Mutations in an antibody Fv modelled against a Penicillium digitatum protein

The target was a transcription factor domain-containing protein from Penicillium digitatum, of which the sequence used may be a single domain. The binding site was a largely helical surface, rich in aromatic and aliphatic side chains and bordered by loops.

Target sequence: MIVSIVSAMMRYCVMAQLHLAESEPQVPNPTFSLEIQTRRRVFWSAYALDRFISWIYHIPNNIIDEHISVEVIHFSITQH

Starting Fv: VH: QVQLQQSGAELVKPGASVKLSCKASGYTSPLSFMNWVRQRPEQGLEWIGWIYPRLGVTQYNEKFKGKATLTTDTSSSTAYMQLSRLTSEDSAVYFCARNDLLERSWYWGQGTLVTVSA VL: DIVMTQSPATLSVTPGDRVSLSCRASQSIRFDLHWYQQKSHESPRLLIKYATILVSGIPSRFSGSGSGSDFTLSINSVEPEDVGVYYCQNEYSPTLTFGAGTKLELK

Predicted structure:
Amino acid sequence: MIVSIVSAMMRYCVMAQLHLAESEPQVPNPTFSLEIQTRRRVFWSAYALDRFISWIYHIPNNIIDEHISVEVIHFSITQH
Amino acid sequence: QVQLQQSGAELVKPGASVKLSCKASGYTSPLSFMNWVRQRPEQGLEWIGWIYPRLGVTQYNEKFKGKATLTTDTSSSTAYMQLSRLTSEDSAVYFCARNDLLERSWYWGQGTLVTVSA
Amino acid sequence: DIVMTQSPATLSVTPGDRVSLSCRASQSIRFDLHWYQQKSHESPRLLIKYATILVSGIPSRFSGSGSGSDFTLSINSVEPEDVGVYYCQNEYSPTLTFGAGTKLELK
Repeated sequence: MIVSIVSAMMRYCVMAQLHLAESEPQVPNPTFSLEIQTRRRVFWSAYALDRFISWIYHIPNNIIDEHISVEVIHFSITQH
Repeated sequence: QVQLQQSGAELVKPGASVKLSCKASGYTSPLSFMNWVRQRPEQGLEWIGWIYPRLGVTQYNEKFKGKATLTTDTSSSTAYMQLSRLTSEDSAVYFCARNDLLERSWYWGQGTLVTVSA
Repeated sequence: DIVMTQSPATLSVTPGDRVSLSCRASQSIRFDLHWYQQKSHESPRLLIKYATILVSGIPSRFSGSGSGSDFTLSINSVEPEDVGVYYCQNEYSPTLTFGAGTKLELK
């Protein structure tokens, strides 16, 4: 069931602390860190699916914004 | 900021199909959708449907199921709406509009006039 | 589908009037309601998002109130440039329906 899968994805992100800025490796330039950029993309992709499914099914979000400190990634519409 | 550029006006005959385009530029969040809206002469706004470009998932107003088909080409950042079996009732301005549930924003294209005439 | 009912259909005003436009939803849509202004031959312009949030660049004479199923757009001192049609739209349901609109015109 898609609702259960999306909930599990968010739970795994939280268990891996991907929602927390303090969990990221400290590096001189995070923009060029493949690890940090991958972590952020995984979290925000799961976040988007969670919000989408919650919108479609009128159910509560699996994570509230007050618990998120990781930096937001904005996608250029022309980038992949 | 998102900018939407729609294709030019169309003059078509009854029974034909037309494919309208809406090219997006700028930045967006992973939770944004391309909507299409019809406005017939001297009438209100009718929501046709949206497509979620990241997944290709669509939602349609029941009135437009079978009339409109929404697709996207993510490599060119272009959304399409195909209107089939056109009648004079389909003569209208068609807008694309992009909403973003994360950024809490809406952006509108300039509209495309479709005229269906024998 | 959530039906959005706007009233009145037409509102004739004098510049300086305070006016209120009504939008009712057929079920609760919480705060997920947007207001648009559309002038002749233009695309709709977003005025108020999520019932009460004034969009950047929109004059402060516009305000929104309400939640659940009853919503109001207020203009505290109408100006001649405010002539146009005003639409409400739900975003609570994935079926993003509009109201029929309220036409604002000068006496």

All structures and outcomes were computed predictions of the binding interface, and none was measured. The prefixes H: and L: mark the antibody's heavy and light chains, and residues without a prefix belong to the target. Numbering is sequential along each chain and follows no antibody scheme. Each variant was built on the running best, initially the starting Fv, and compared with it.

1. The complex bearing H:proline 30 to leucine was predicted to be tighter than that of the starting Fv. In CDR-H1, the proline had rested against Ala48 and Phe75. Leucine kept both and extended to Trp44 and Ser45, while H:Tyr27 gained contact with Phe75 and H:Glu103 packed against His74. The longer nonpolar side chain probably covered more of the helix face, and the mutation was carried forward.

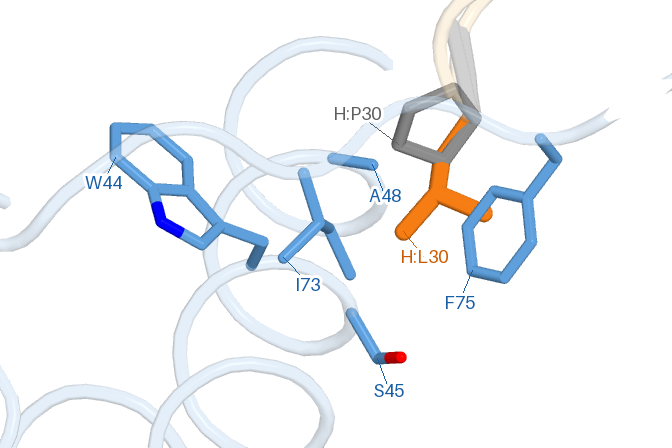
H:proline 30 to leucine near Trp44, Ser45, Ala48 and Phe75, with the old side chain in gray, the new one in orange and target residues in blue. In every panel, a dashed line is a polar contact in that particular model; the text follows the consensus of the predictions, so the two can differ.

2. Against the running best, L:tyrosine 92 to glycine was computed to be far worse. This CDR-L3 tyrosine had lain against His58 and made a main-chain hydrogen bond to Trp55. The variant could not be placed reliably on the target, so its contacts were unknown. Glycine removes the ring and frees the backbone, either of which could have unsettled the loop.

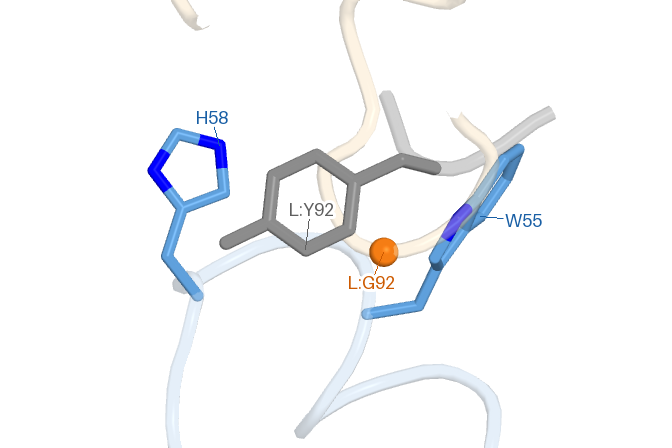
L:tyrosine 92 to glycine, shown with Trp55 and His58.

3. Predicted affinity was compromised by L:serine 93 to glutamine. The CDR-L3 serine had only grazed Trp55 and His58, and the variant yielded no dependable binding arrangement. Such marginal contacts did not explain the loss, although the loop may have had little room for a longer side chain.

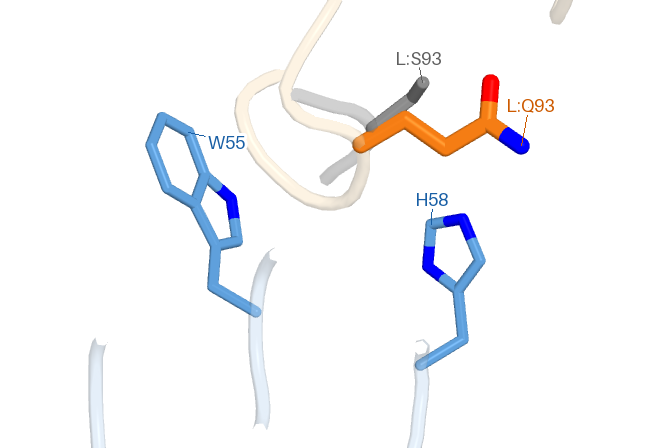
L:serine 93 to glutamine, shown with Trp55 and His58.

4. With L:proline 94 to tryptophan, the modelled complex was likely much looser than with the running best. The proline, also in CDR-L3, had sat against Trp55 and Ile56. No trustworthy model of the bound variant emerged, possibly because the bulky indole could not fit where the compact ring had been.

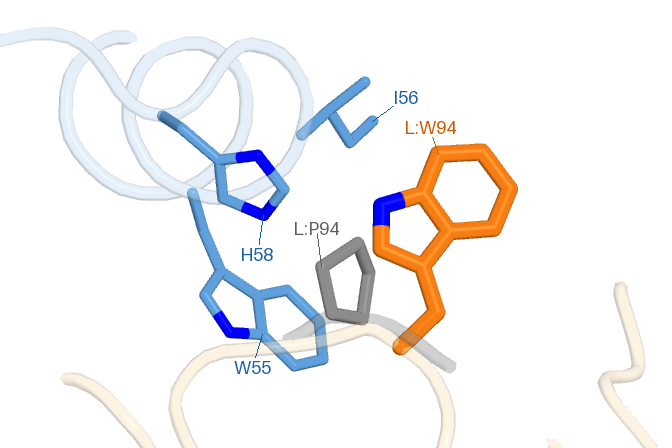
L:proline 94 to tryptophan, shown with Trp55, Ile56 and His58.

5. The mutation H:leucine 31 to aspartate was predicted to bind better than the running best. The CDR-H1 leucine had contacted Arg51 and Phe52, whereas aspartate touched Ala48 and formed no salt bridge with Arg51. Elsewhere, H:Arg54 gained hydrogen bonds to the side chain and backbone of Ser45 and packed against Leu49. H:Leu30 lost Ala48, H:Val2 lost Ile77, and H:Ser77 lost its hydrogen bond to the Ile77 backbone. The smaller residue may have let CDR-H2 settle closer to the helix. The mutation was retained.

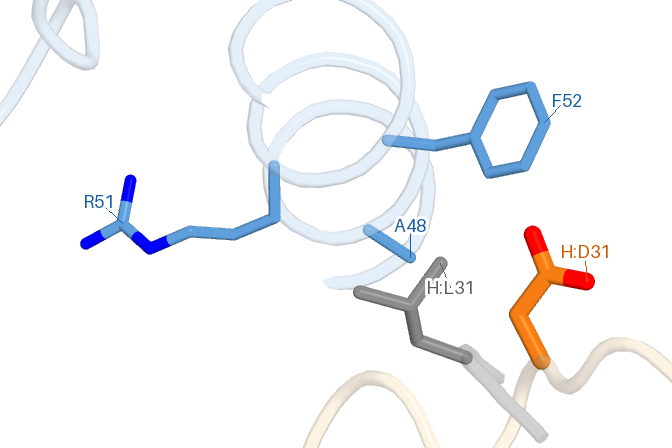
H:leucine 31 to aspartate, shown with Ala48, Arg51 and Phe52.

6. Computed affinity fell with L:serine 93 to proline. Where serine had scarcely reached Trp55 and His58, proline packed against both and against Ile56, but neighbouring L:Pro94 lost its hold on Trp55 and Ile56. Consecutive prolines probably reshaped the loop, trading contacts between positions. Together with the glutamine result, this suggested that a small, unconstrained residue suited the position.

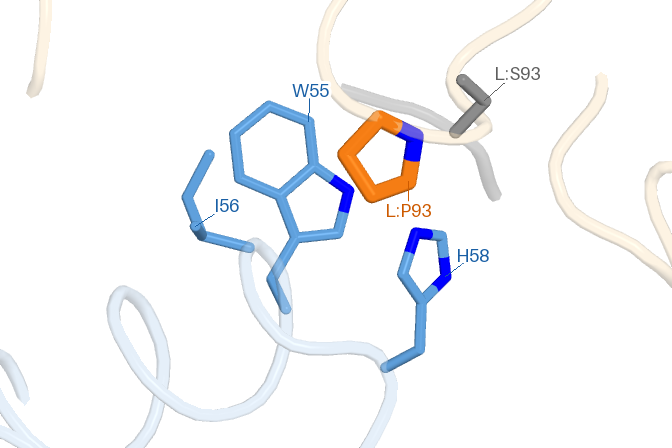
L:serine 93 to proline, shown with Trp55, Ile56 and His58.

7. The complex bearing H:threonine 28 to tyrosine was predicted to be about as tight as that of the running best. Both residues at this CDR-H1 position packed against Ile77 and shared a backbone-to-backbone hydrogen bond with Phe75, a bond that needs no particular side chain. Tyrosine added packing on Phe75 without evident benefit, and threonine was kept.

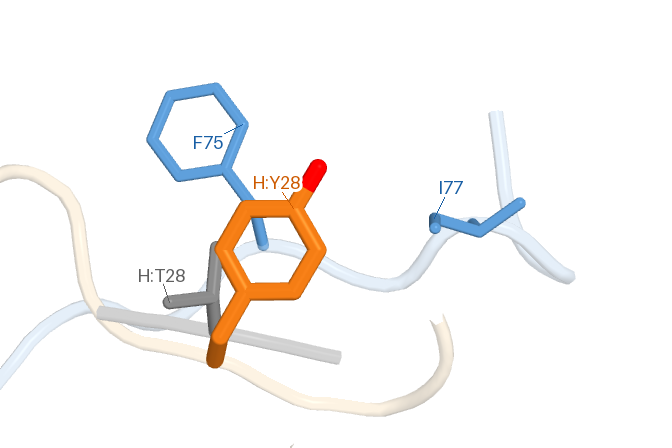
H:threonine 28 to tyrosine, shown with Phe75 and Ile77.

8. Relative to the running best, H:tyrosine 52 to proline was far worse in the prediction. The CDR-H2 tyrosine had packed against Phe52 of the target, and the variant's position on the target could not be established. Proline lacks both the aromatic surface and a backbone amide hydrogen, so lost packing and a distorted loop were both plausible causes.

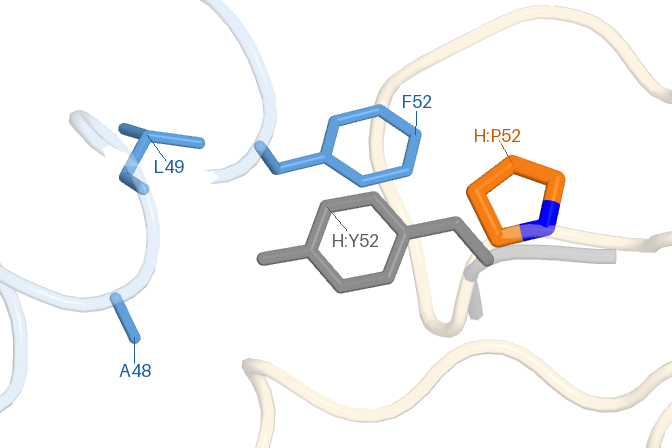
H:tyrosine 52 to proline, laid onto the earlier design's pose, with Ala48, Leu49 and Phe52.

9. Predicted affinity improved when H:arginine 98 to valine and L:proline 94 to glutamine were introduced together. At the base of CDR-H3, the arginine had only brushed Ile77, and valine made no persistent target contact. In CDR-L3, glutamine gave up the proline's contact with Trp55, kept Ile56 and added a hydrogen bond to the Ile56 backbone. H:Tyr52 gained Leu49, while Ile77 lost its backbone hydrogen bond with H:Gly26 and its packing with H:Thr28. A slender, polar side chain may have suited L:94 where tryptophan had not, but neither mutation was tested alone, so neither could be credited. Both were carried forward.

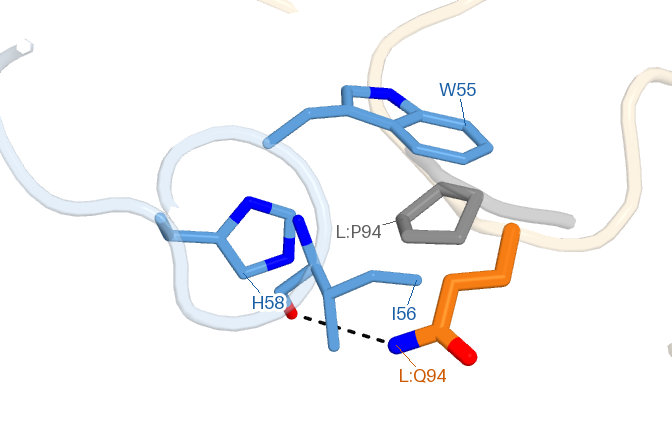
L:proline 94 to glutamine, shown with Trp55, Ile56 and His58.

10. With L:leucine 96 to tryptophan, the complex was expected to be much looser than with the running best. The CDR-L3 leucine had packed against Trp55, and the variant gave no credible bound structure. This position typically lies near the junction of the two variable domains, where a large indole may have crowded either Trp55 or the antibody itself.

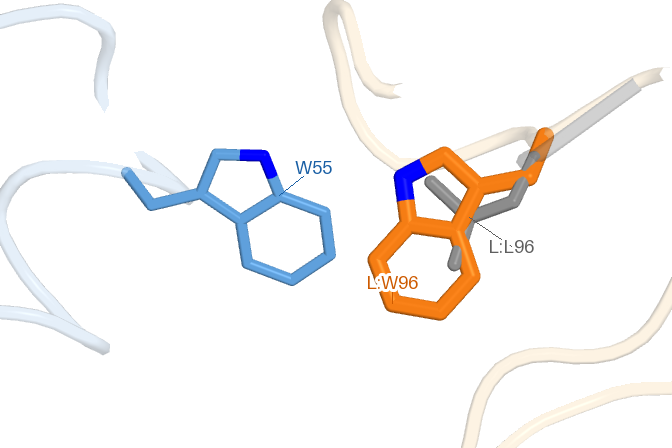
L:leucine 96 to tryptophan, laid onto the earlier design's pose, with Trp55.

11. In the computed comparison, H:leucine 102 to methionine was worse than the running best. The CDR-H3 leucine had contacted Trp44, Tyr47 and Ala48. Methionine kept Trp44 and reached Ile73 in place of the others. Although similarly nonpolar, its flexible, unbranched chain may have fitted this patch less snugly.

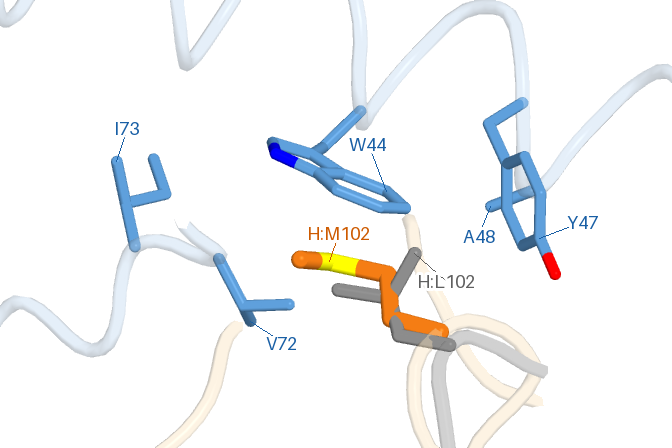
H:leucine 102 to methionine, shown with Trp44, Tyr47, Ala48 and Ile73.

12. Predicted affinity was essentially unaltered by H:tyrosine 27 to phenylalanine. The CDR-H1 tyrosine had packed against Phe75, which phenylalanine only skimmed. Neither the hydroxyl nor the closer contact appeared to matter much, and tyrosine stayed.

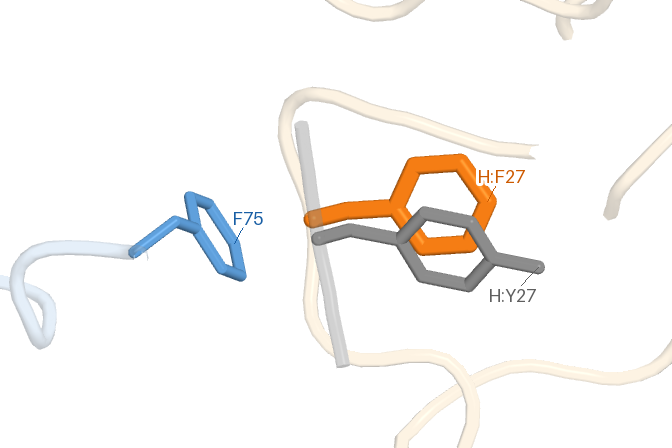
H:tyrosine 27 to phenylalanine, shown with Phe75.

13. The complex bearing H:tyrosine 52 to glutamate was modelled as far looser than that of the running best. Tyrosine had covered Leu49 and Phe52, whereas glutamate touched only Phe52, and the salt bridge between H:Arg104 and Asp65 also disappeared. A carboxylate is costly to bury against nonpolar residues. Taken with the proline result, this pointed to a need for the aromatic ring.

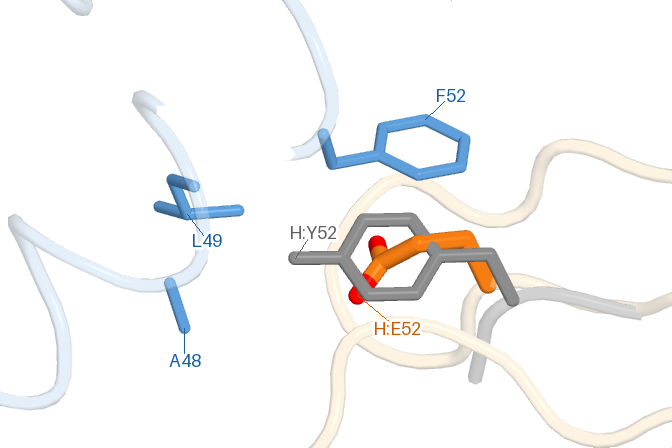
H:tyrosine 52 to glutamate, shown with Ala48, Leu49 and Phe52.

14. Against the running best, H:leucine 102 to isoleucine was predicted to be better. Isoleucine kept Trp44, released Tyr47 and Ala48, and gained Val72. Methionine had released the same residues, so their loss alone could not explain either outcome. The stiffer, beta-branched side chain may have fitted better between Trp44 and Val72. The mutation was adopted.

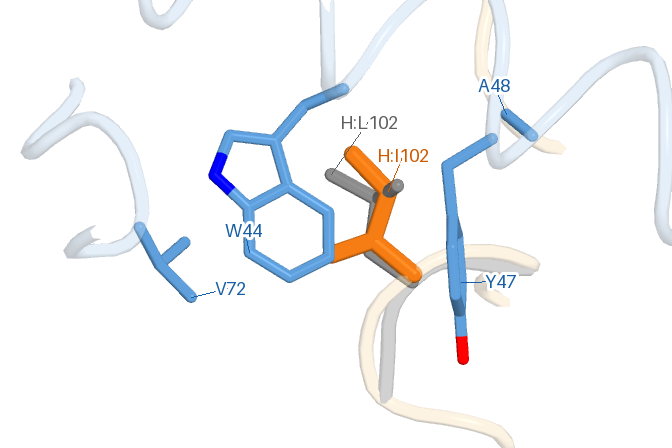
H:leucine 102 to isoleucine, shown with Trp44, Tyr47, Ala48 and Val72.

15. Computed affinity was reduced by H:arginine 104 to leucine. The CDR-H3 arginine had formed a salt bridge with Asp65 while lying near the like-charged Arg51. Leucine packed against Arg51 and removed that repulsion, but forfeited the salt bridge, which was apparently worth more.

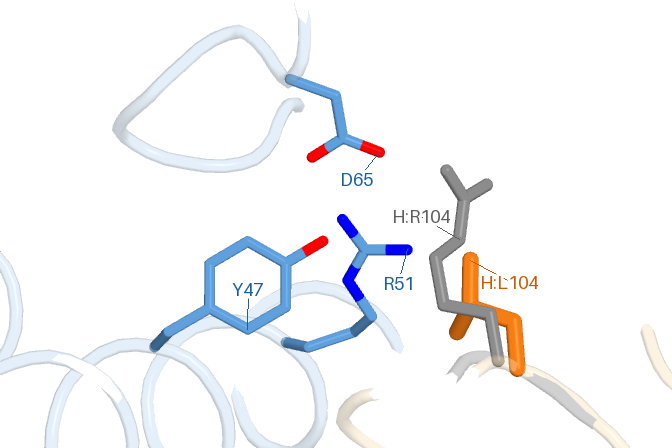
H:arginine 104 to leucine, shown with Tyr47, Arg51 and Asp65.

The best design overall was variant 14, which carried H:Leu30, H:Asp31, H:Val98, H:Ile102 and L:Gln94. It was predicted to bind far better than the starting Fv, and its interface was modelled with confidence.

Final Fv: VH: QVQLQQSGAELVKPGASVKLSCKASGYTSLDSFMNWVRQRPEQGLEWIGWIYPRLGVTQYNEKFKGKATLTTDTSSSTAYMQLSRLTSEDSAVYFCAVNDLIERSWYWGQGTLVTVSA VL: DIVMTQSPATLSVTPGDRVSLSCRASQSIRFDLHWYQQKSHESPRLLIKYATILVSGIPSRFSGSGSGSDFTLSINSVEPEDVGVYYCQNEYSQTLTFGAGTKLELK

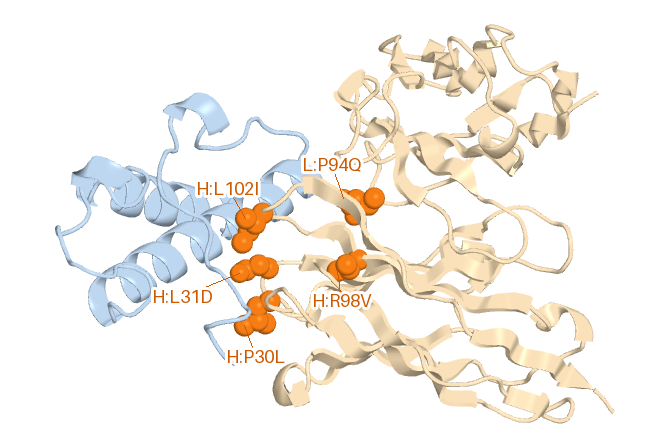
The whole final complex, with the target in pale blue, the Fv in pale orange and side chains that differ from the start as orange spheres.

The predictions favored a binder that covered the helical face around Leu49, Phe52, Trp55 and Ile56 with aromatic and aliphatic side chains. H:Tyr52 appeared especially important, and H:Phe33, H:Trp50, H:Leu55, H:Val57 and H:Leu101 also packed on this face but were not varied. Branched nonpolar residues were preferred at H:102, where isoleucine met Trp44 and Val72, and at H:30, although that leucine had no steady contact in the final model. Aspartate was favored over leucine at H:31, and arginine over leucine at H:104, opposite Asp65. In CDR-L3, the predictions favored tyrosine at L:92 against His58, serine at L:93 and leucine at L:96 against Trp55. Glutamine at L:94 bonded to the Ile56 backbone, but was supported only in combination with H:Val98.

The changes tried at H:27 and H:28, beside Phe75, made little predicted difference, and contacts with Ile77 seemed dispensable. The predictions argued against tryptophan at L:94 or L:96, glycine at L:92, glutamine or proline at L:93, proline or glutamate at H:52, methionine at H:102, and giving up the salt bridge to Asp65.